# Side-chain changes in a minibinder against RNA polymerase subunit omega

The binder covered a largely helical face of DNA-directed RNA polymerase subunit omega, where a hydrophobic patch lay among positively charged side chains. All structures and binding effects were predicted by computer rather than measured.

Target: MARVTVQDAVEKIGNRFDLVLVAARRARQMQSGGKDALVPEENDKPTVIALREIEEGLITKDVLDARERQEQQEQEAAELAAVSSIMHNR

Starting binder: MSDELEREIRLIVKDIREEMVRRIEEVDSIDELRKLGKKIKKVIKDAGRFLMDIVEENDEGEPELRELVIEEIDNLSSYLREKIREKLEELED

Predicted complex (target, then binder):
Amino acid sequence: MARVTVQDAVEKIGNRFDLVLVAARRARQMQSGGKDALVPEENDKPTVIALREIEEGLITKDVLDARERQEQQEQEAAELAAVSSIMHNR
Amino acid sequence: MSDELEREIRLIVKDIREEMVRRIEEVDSIDELRKLGKKIKKVIKDAGRFLMDIVEENDEGEPELRELVIEEIDNLSSYLREKIREKLEELED
């Protein structure tokens, strides 16, 4: 029965080039980055899970970029706090 | 059903090819071309995995569709490598 159709995901993303890159990036997050799927996995491969997420509007290039910026900002804040603690001991 | 999947494979490869050629033609320096070449290799690798996963999900390993993906990705890689070489020669002149 129904599998995720590439056509439906393409219409959501806007073009096939971006679709491939977003789906691959998201699949790597789930496969090796420890991120949970946002839809039921249903025994699907990570790429197929990513396509279903894209179809539902849960994953876009902007969403992935925004999360990456937030994680980078949190890492930088943690590093600054660590340096500041060292400075206070002097 | 496999006719539609075959068409989607060809459309995805075509759209990737066209976008990469467009970016190659827009490059203004050898340094930018080298960086783009690395990105193109990653794009081709990502496309190959994406297409193979879709074929296996929808076709459960139909040999003809897997062979099509392999062939289309090899042709894409060869074509883009040649386009990069042509652009490099243009920039060196």

The binder's first helix lay over target Arg16 and Phe17, and its second ran across target Val20, Ala24 and Arg28 to Lys45 and Thr47. Each variant was compared with the template, the best design up to that point. All changed residues belonged to the binder.

## Glutamine in place of Asp28, alanine in place of Glu57

This pair amounted to an upgrade in predicted binding and became the template. Glu57, on the second helix, had rested on target Val48 close to target Asp44. Alanine kept only light contact but removed that pairing of negative charges, a plausible source of the gain. Loop position 28 had no steady contact in either form.

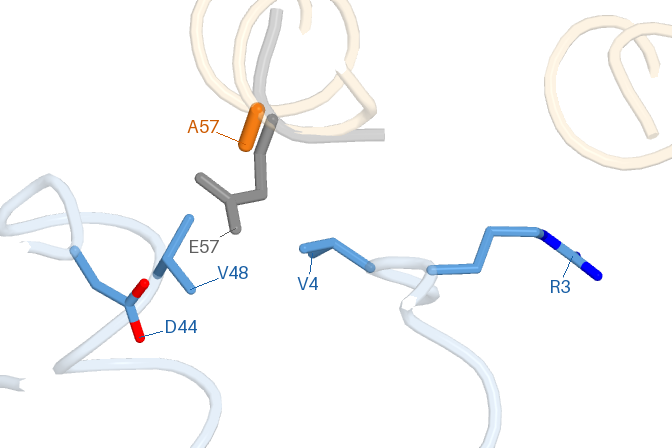
Alanine in place of Glu57 near target Val4, Asp44 and Val48, with the old side chain gray, the new one orange and the target blue. Each close-up shows one of several predicted models, with close polar atoms joined by dashes; the text counts only contacts that most of the models share.

## Serine in place of Met20, methionine in place of Ile73

In this variant, predicted binding was sharply diminished. Met20, on the first helix, had packed against target Phe17, which the small, polar serine scarcely reached. Position 73, on the third helix, stayed off the interface, so lost hydrophobic cover seemed the likelier cause.

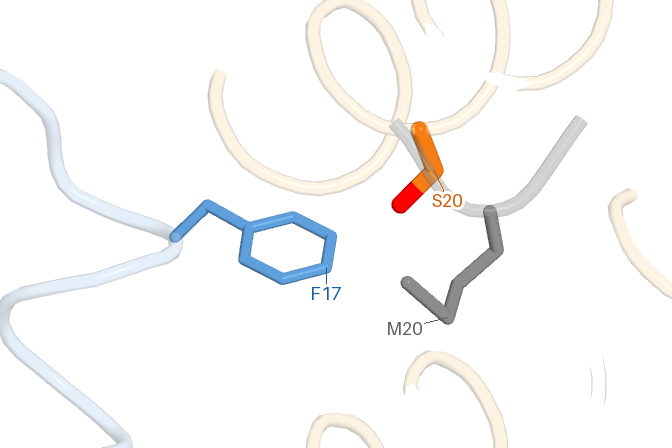
Serine in place of Met20 beside target Phe17.

## Serine in place of Met20, valine in place of Ile54, leucine in place of Glu92

Under these changes, computed affinity moved downward. Serine again gave up the packing on target Phe17, the probable cost. Position 54, on the second helix, only grazed target Val4 and Leu51 with either side chain, and position 92 made no lasting contact.

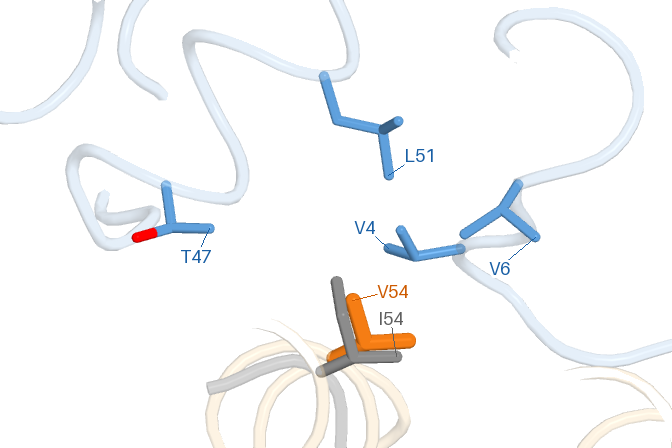
Valine in place of Ile54 near target Val4, Val6, Thr47 and Leu51.

## Glutamate in place of Met1, threonine in place of Lys42, glutamine in place of Asp46

These changes seemed to do nothing to predicted binding, and the template stood. On the second helix, Gln46 still packed on target Ala24 but lost the salt bridge to target Arg28. Threonine removed a positive charge near that arginine, perhaps compensating. Position 1 loosened its contact with target Arg3.

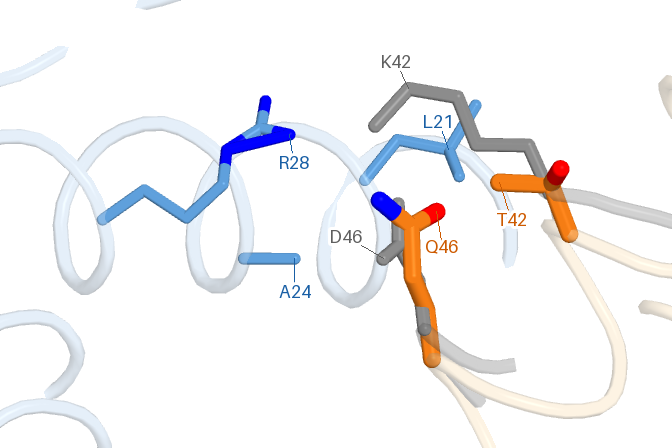
Glutamine in place of Asp46 and threonine in place of Lys42 near target Ala24 and Arg28.

## Asparagine in place of Met20, tyrosine in place of Asp53

With this variant, binding was expected to fall far below the template's. Asp53, on the second helix, had formed a salt bridge with target Lys45 and a hydrogen bond with target Thr47. Tyrosine touched both but made neither bond. Asparagine also withdrew from target Phe17, so either change could have been responsible.

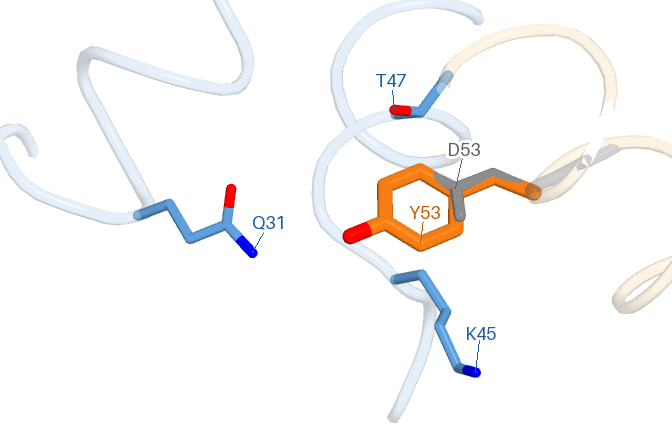
Tyrosine in place of Asp53 near target Lys45 and Thr47.

## Arginine in place of Glu8, proline in place of Asp46, histidine in place of Ala57

These changes rendered the binder much less potent in the prediction. Salt bridges from Glu8, on the first helix, to target Arg16 and from Asp46 to target Arg28 both disappeared. Proline, lacking a backbone amide hydrogen, may also have strained the second helix. Histidine packed on target Val48.

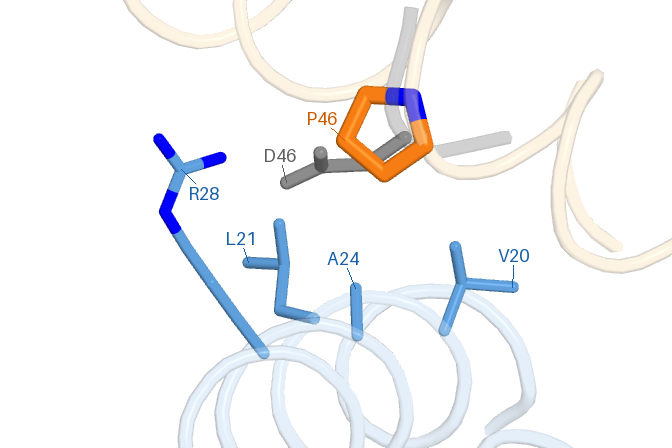
Proline in place of Asp46 near target Val20, Ala24 and Arg28.

## Serine in place of Arg23, leucine in place of Asp53

This pair was a major downgrade to modelled binding. Leucine touched target Thr47 but could neither hydrogen-bond to it nor pair with target Lys45, which also lost its bridge to binder Glu56. On the first helix, serine abandoned Arg23's packing on target Phe17. Both losses probably mattered.

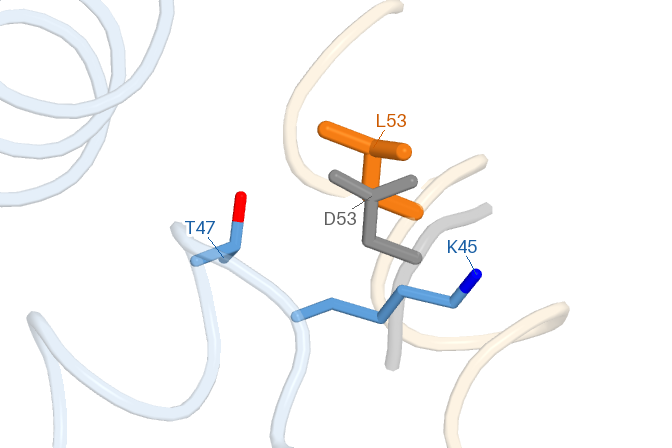
Leucine in place of Asp53 near target Lys45 and Thr47.

## Leucine in place of Asp46, tryptophan in place of Ala57, methionine in place of Asn58

Predicted binding was greatly diminished in this variant. Leucine still met target Ala24 but offered target Arg28 no polar partner. Methionine lost the hydrogen bond from Asn58 to the backbone of target Val4. Tryptophan's packing on target Val48 apparently could not compensate.

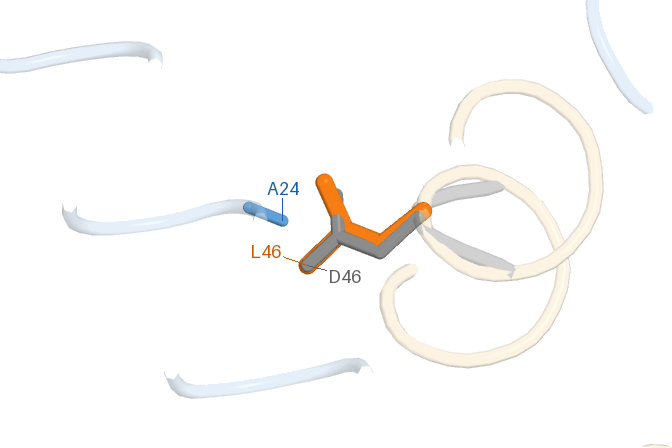
Leucine in place of Asp46 beside target Ala24, with the old binder laid onto the new pose.

## Threonine in place of Ser29, glutamine in place of Lys42

Under this pair, computed affinity hardly moved, and the template was retained. Glutamine removed the like charge beside target Arg28, suggesting that this repulsion had cost little. Loop position 29 remained off the interface.

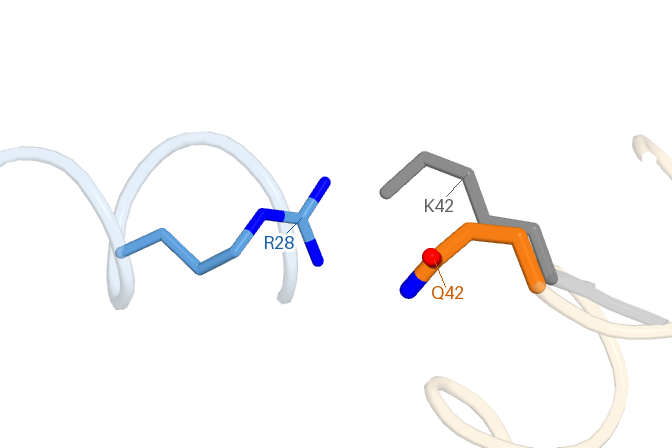
Glutamine in place of Lys42 near target Arg28.

## Serine in place of Met1, glutamate in place of Asp15

These changes seemed to help predicted binding and were carried forward. Glutamate, on the first helix, kept the packing and salt bridge with target Arg16 and added a hydrogen bond to its backbone, presumably through its longer reach. Serine gave up contact with target Arg3.

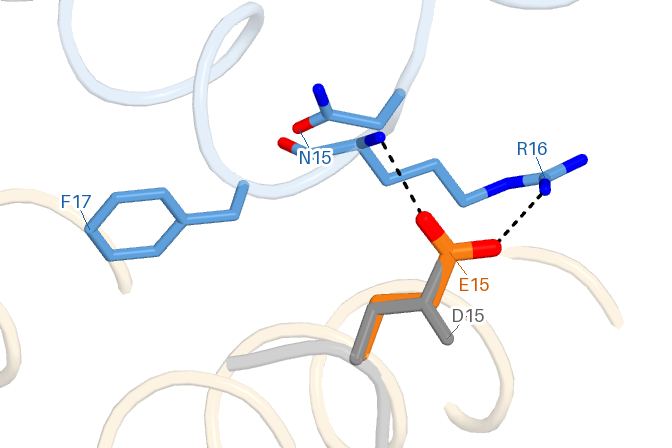
Glutamate in place of Asp15 near target Asn15, Arg16 and Phe17.

## Aspartate in place of Glu15, serine in place of Met20

With this variant, binding was expected to decrease. Aspartate kept the salt bridge to target Arg16 but lost the backbone hydrogen bond, while serine again left target Phe17 poorly covered. New bonds to the target's N-terminus apparently did not offset these losses.

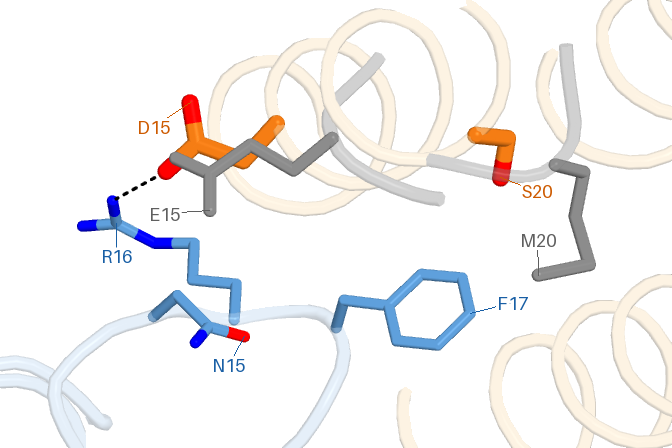
Aspartate in place of Glu15 and serine in place of Met20 near target Arg16 and Phe17.

## Methionine in place of Ile12, isoleucine in place of Phe50, valine in place of Ile54

These changes rendered the binder more potent in the prediction, giving a new template. Ile12 had packed only on target Arg16, whereas methionine also reached target Val6 and Val20. On the second helix, Ile50 kept target Val20 and Thr47 from phenylalanine's broader footprint, Val54 made only glancing contacts, and binder Ala47 settled onto target Val20. The hydrophobic center may have fitted better, though no change could be credited alone.

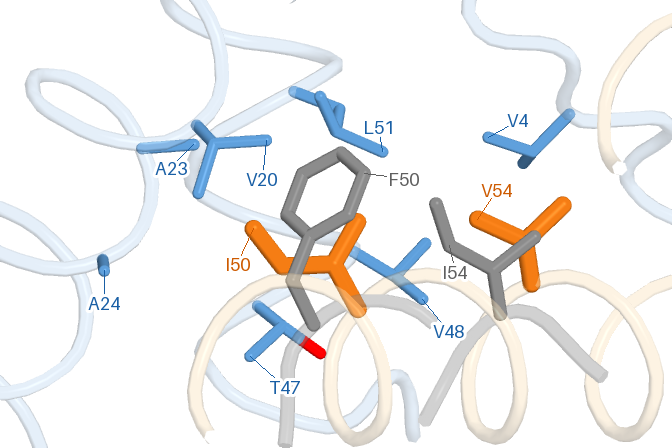
Isoleucine in place of Phe50 and valine in place of Ile54 near target Val20, Thr47 and Leu51.

## Glutamine in place of Met12, alanine in place of Lys42

This pair was a downgrade to predicted binding. Glutamine hydrogen-bonded to the backbone of target Arg16 but lost target Val6 and Val20. Alanine left target Arg28, but position 42 had tolerated other changes, so the lost hydrophobic packing was the likelier cause.

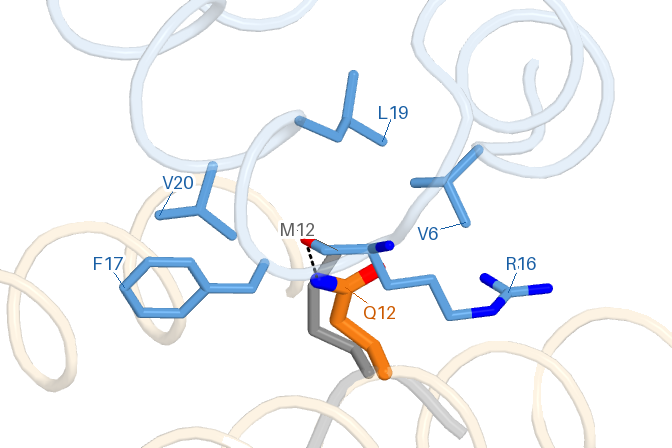
Glutamine in place of Met12 near target Val6, Arg16 and Val20.

## Leucine in place of Met20, phenylalanine in place of Asp59

In this variant, predicted binding was preserved, and the template stayed. Unlike serine and asparagine, leucine maintained the packing on target Phe17, suggesting that hydrophobic bulk was what counted. Loop position 59 made no steady contact.

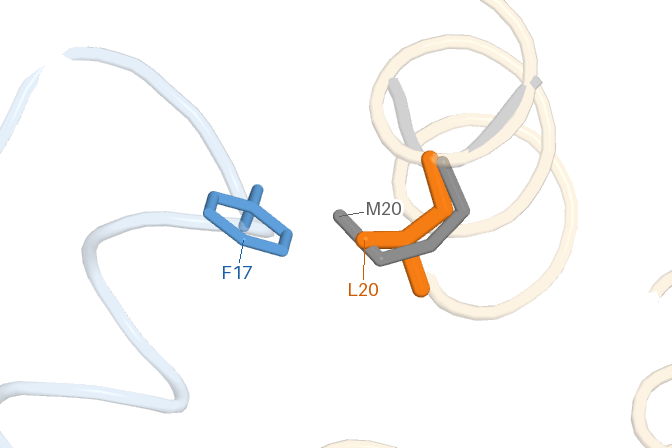
Leucine in place of Met20 beside target Phe17.

## Arginine in place of Glu8, alanine in place of Asp46

Under these changes, computed affinity dropped steeply. Arg8 hydrogen-bonded to target Thr5, but the salt bridges to target Arg16 and Arg28 were gone, as was the backbone bond made by binder Glu15. Removing two acids probably suited this basic surface poorly.

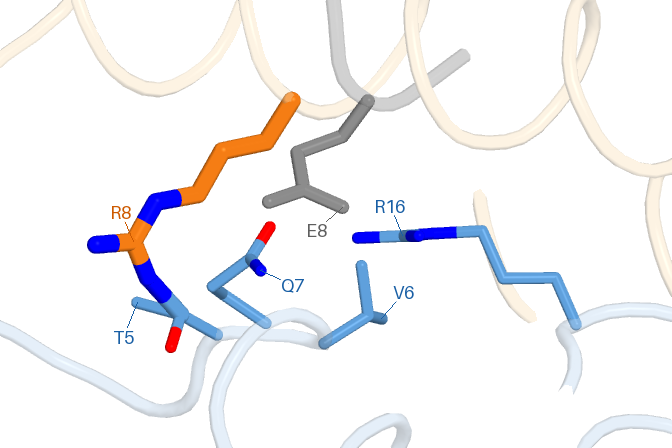
Arginine in place of Glu8 near target Thr5, Val6 and Arg16.

## Arginine in place of Lys42, leucine in place of Glu56

This pair seemed to leave predicted binding level and was not adopted. Arginine kept the like charge near target Arg28. Leucine, on the second helix, lost the salt bridge to target Lys45, perhaps cheaply because binder Asp53 still paired with that lysine.

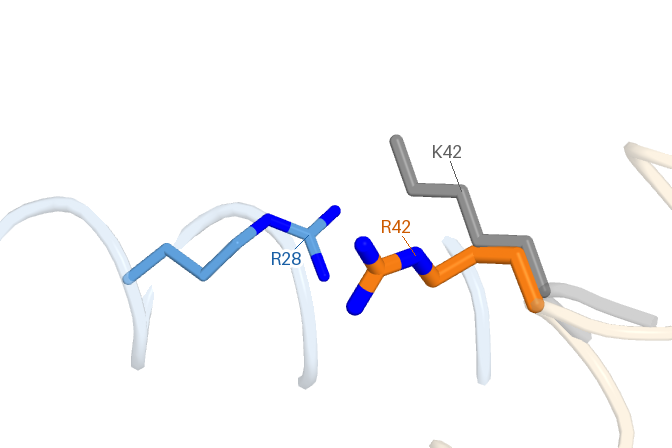
Arginine in place of Lys42 near target Arg28.

## Phenylalanine in place of Leu11, histidine in place of Arg23, valine in place of Asp46

With this variant, binding was expected to decrease markedly. Phenylalanine packed on target Arg16 as leucine had, but histidine only brushed target Phe17. Valine touched target Val20 and Ala24 while losing the bridge to target Arg28, consistent with a preference for polarity at position 46.

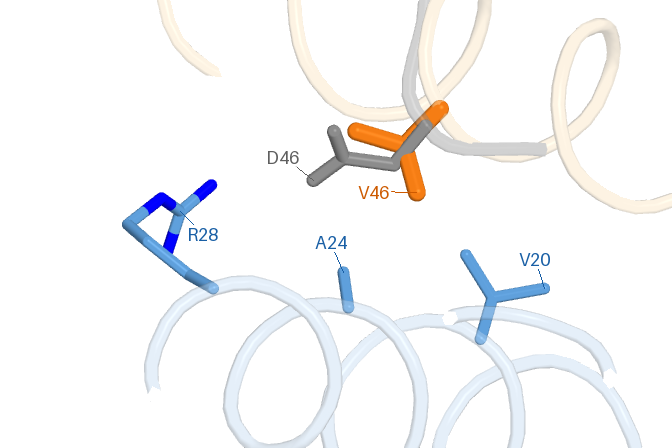
Valine in place of Asp46 near target Val20, Ala24 and Arg28.

## Leucine in place of Glu8, glutamine in place of Arg23, aspartate in place of Asn58

These changes rendered the binder less potent in the prediction. Leucine kept contact with target Val6 but lost the bridge to target Arg16. Glutamine scarcely reached target Phe17, and aspartate lost the bond to the target Val4 backbone. Any of these could have contributed.

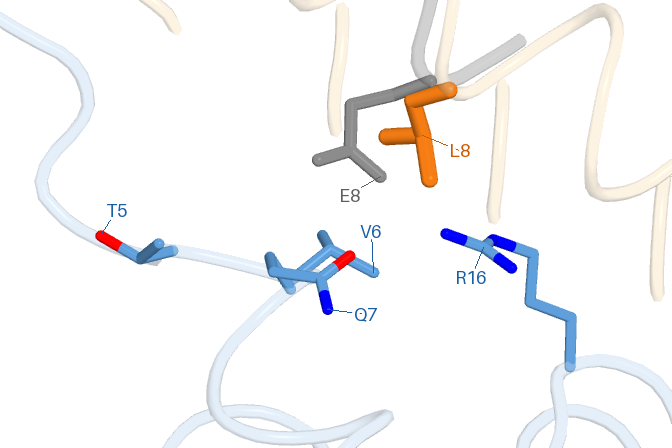
Leucine in place of Glu8 near target Val6 and Arg16.

## Alanine in place of Ser1, arginine in place of Glu4, phenylalanine in place of Leu5

This set was neutral for predicted binding and was not kept. At the start of the first helix, arginine loosened contact with target Thr5, while phenylalanine picked up target Ala2. Position 1 stayed clear of the target. This edge appeared tolerant.

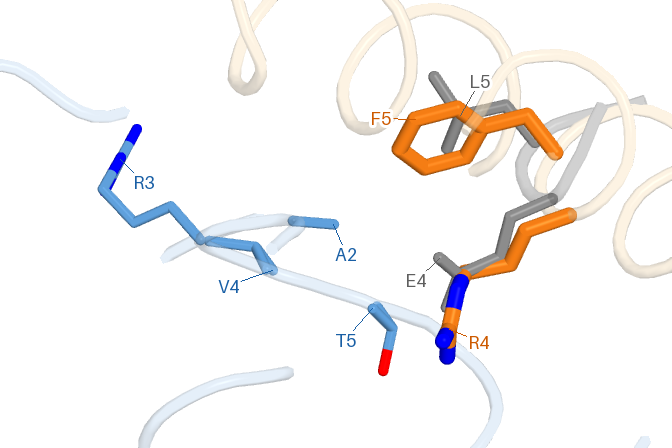
Phenylalanine in place of Leu5 and arginine in place of Glu4 near target Ala2 and Thr5.

## The final design and the target's preferences

The best design carried Ser1, Met12, Glu15, Gln28, Ile50, Val54 and Ala57. It was predicted to bind far better than the starting binder, with a confidently modelled interface.

Final binder: SSDELEREIRLMVKEIREEMVRRIEEVQSIDELRKLGKKIKKVIKDAGRILMDVVEANDEGEPELRELVIEEIDNLSSYLREKIREKLEELED

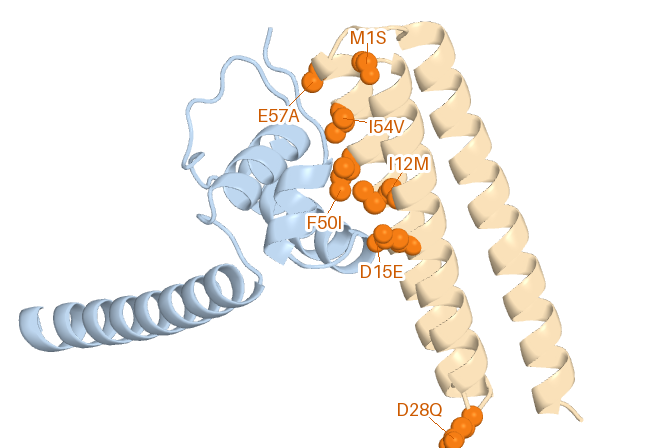
The final complex, with the target pale blue, the binder pale orange and side chains differing from the start as orange spheres.

The predictions favored a hydrophobic center: Met12 against target Val6 and Val20, Ile50 against target Val20 and Thr47, and methionine or leucine at position 20, with the long Arg23, against target Phe17. Around it they favored Glu8 and Glu15 at target Arg16, Asp53 at target Lys45 and Thr47, and Asn58 at the target Val4 backbone. Position 46, facing target Arg28, appeared to need a polar side chain, either aspartate or, in one variant with Thr42, glutamine. Binder positions 1, 42 and 56 seemed permissive.

The predictions disfavored small or polar residues at position 20, glutamine at 12, nonpolar residues or proline at 46, loss of the acid at 8 or 53, and possibly an acid at 57, near target Asp44. Because every variant combined changes, these preferences remained inferences.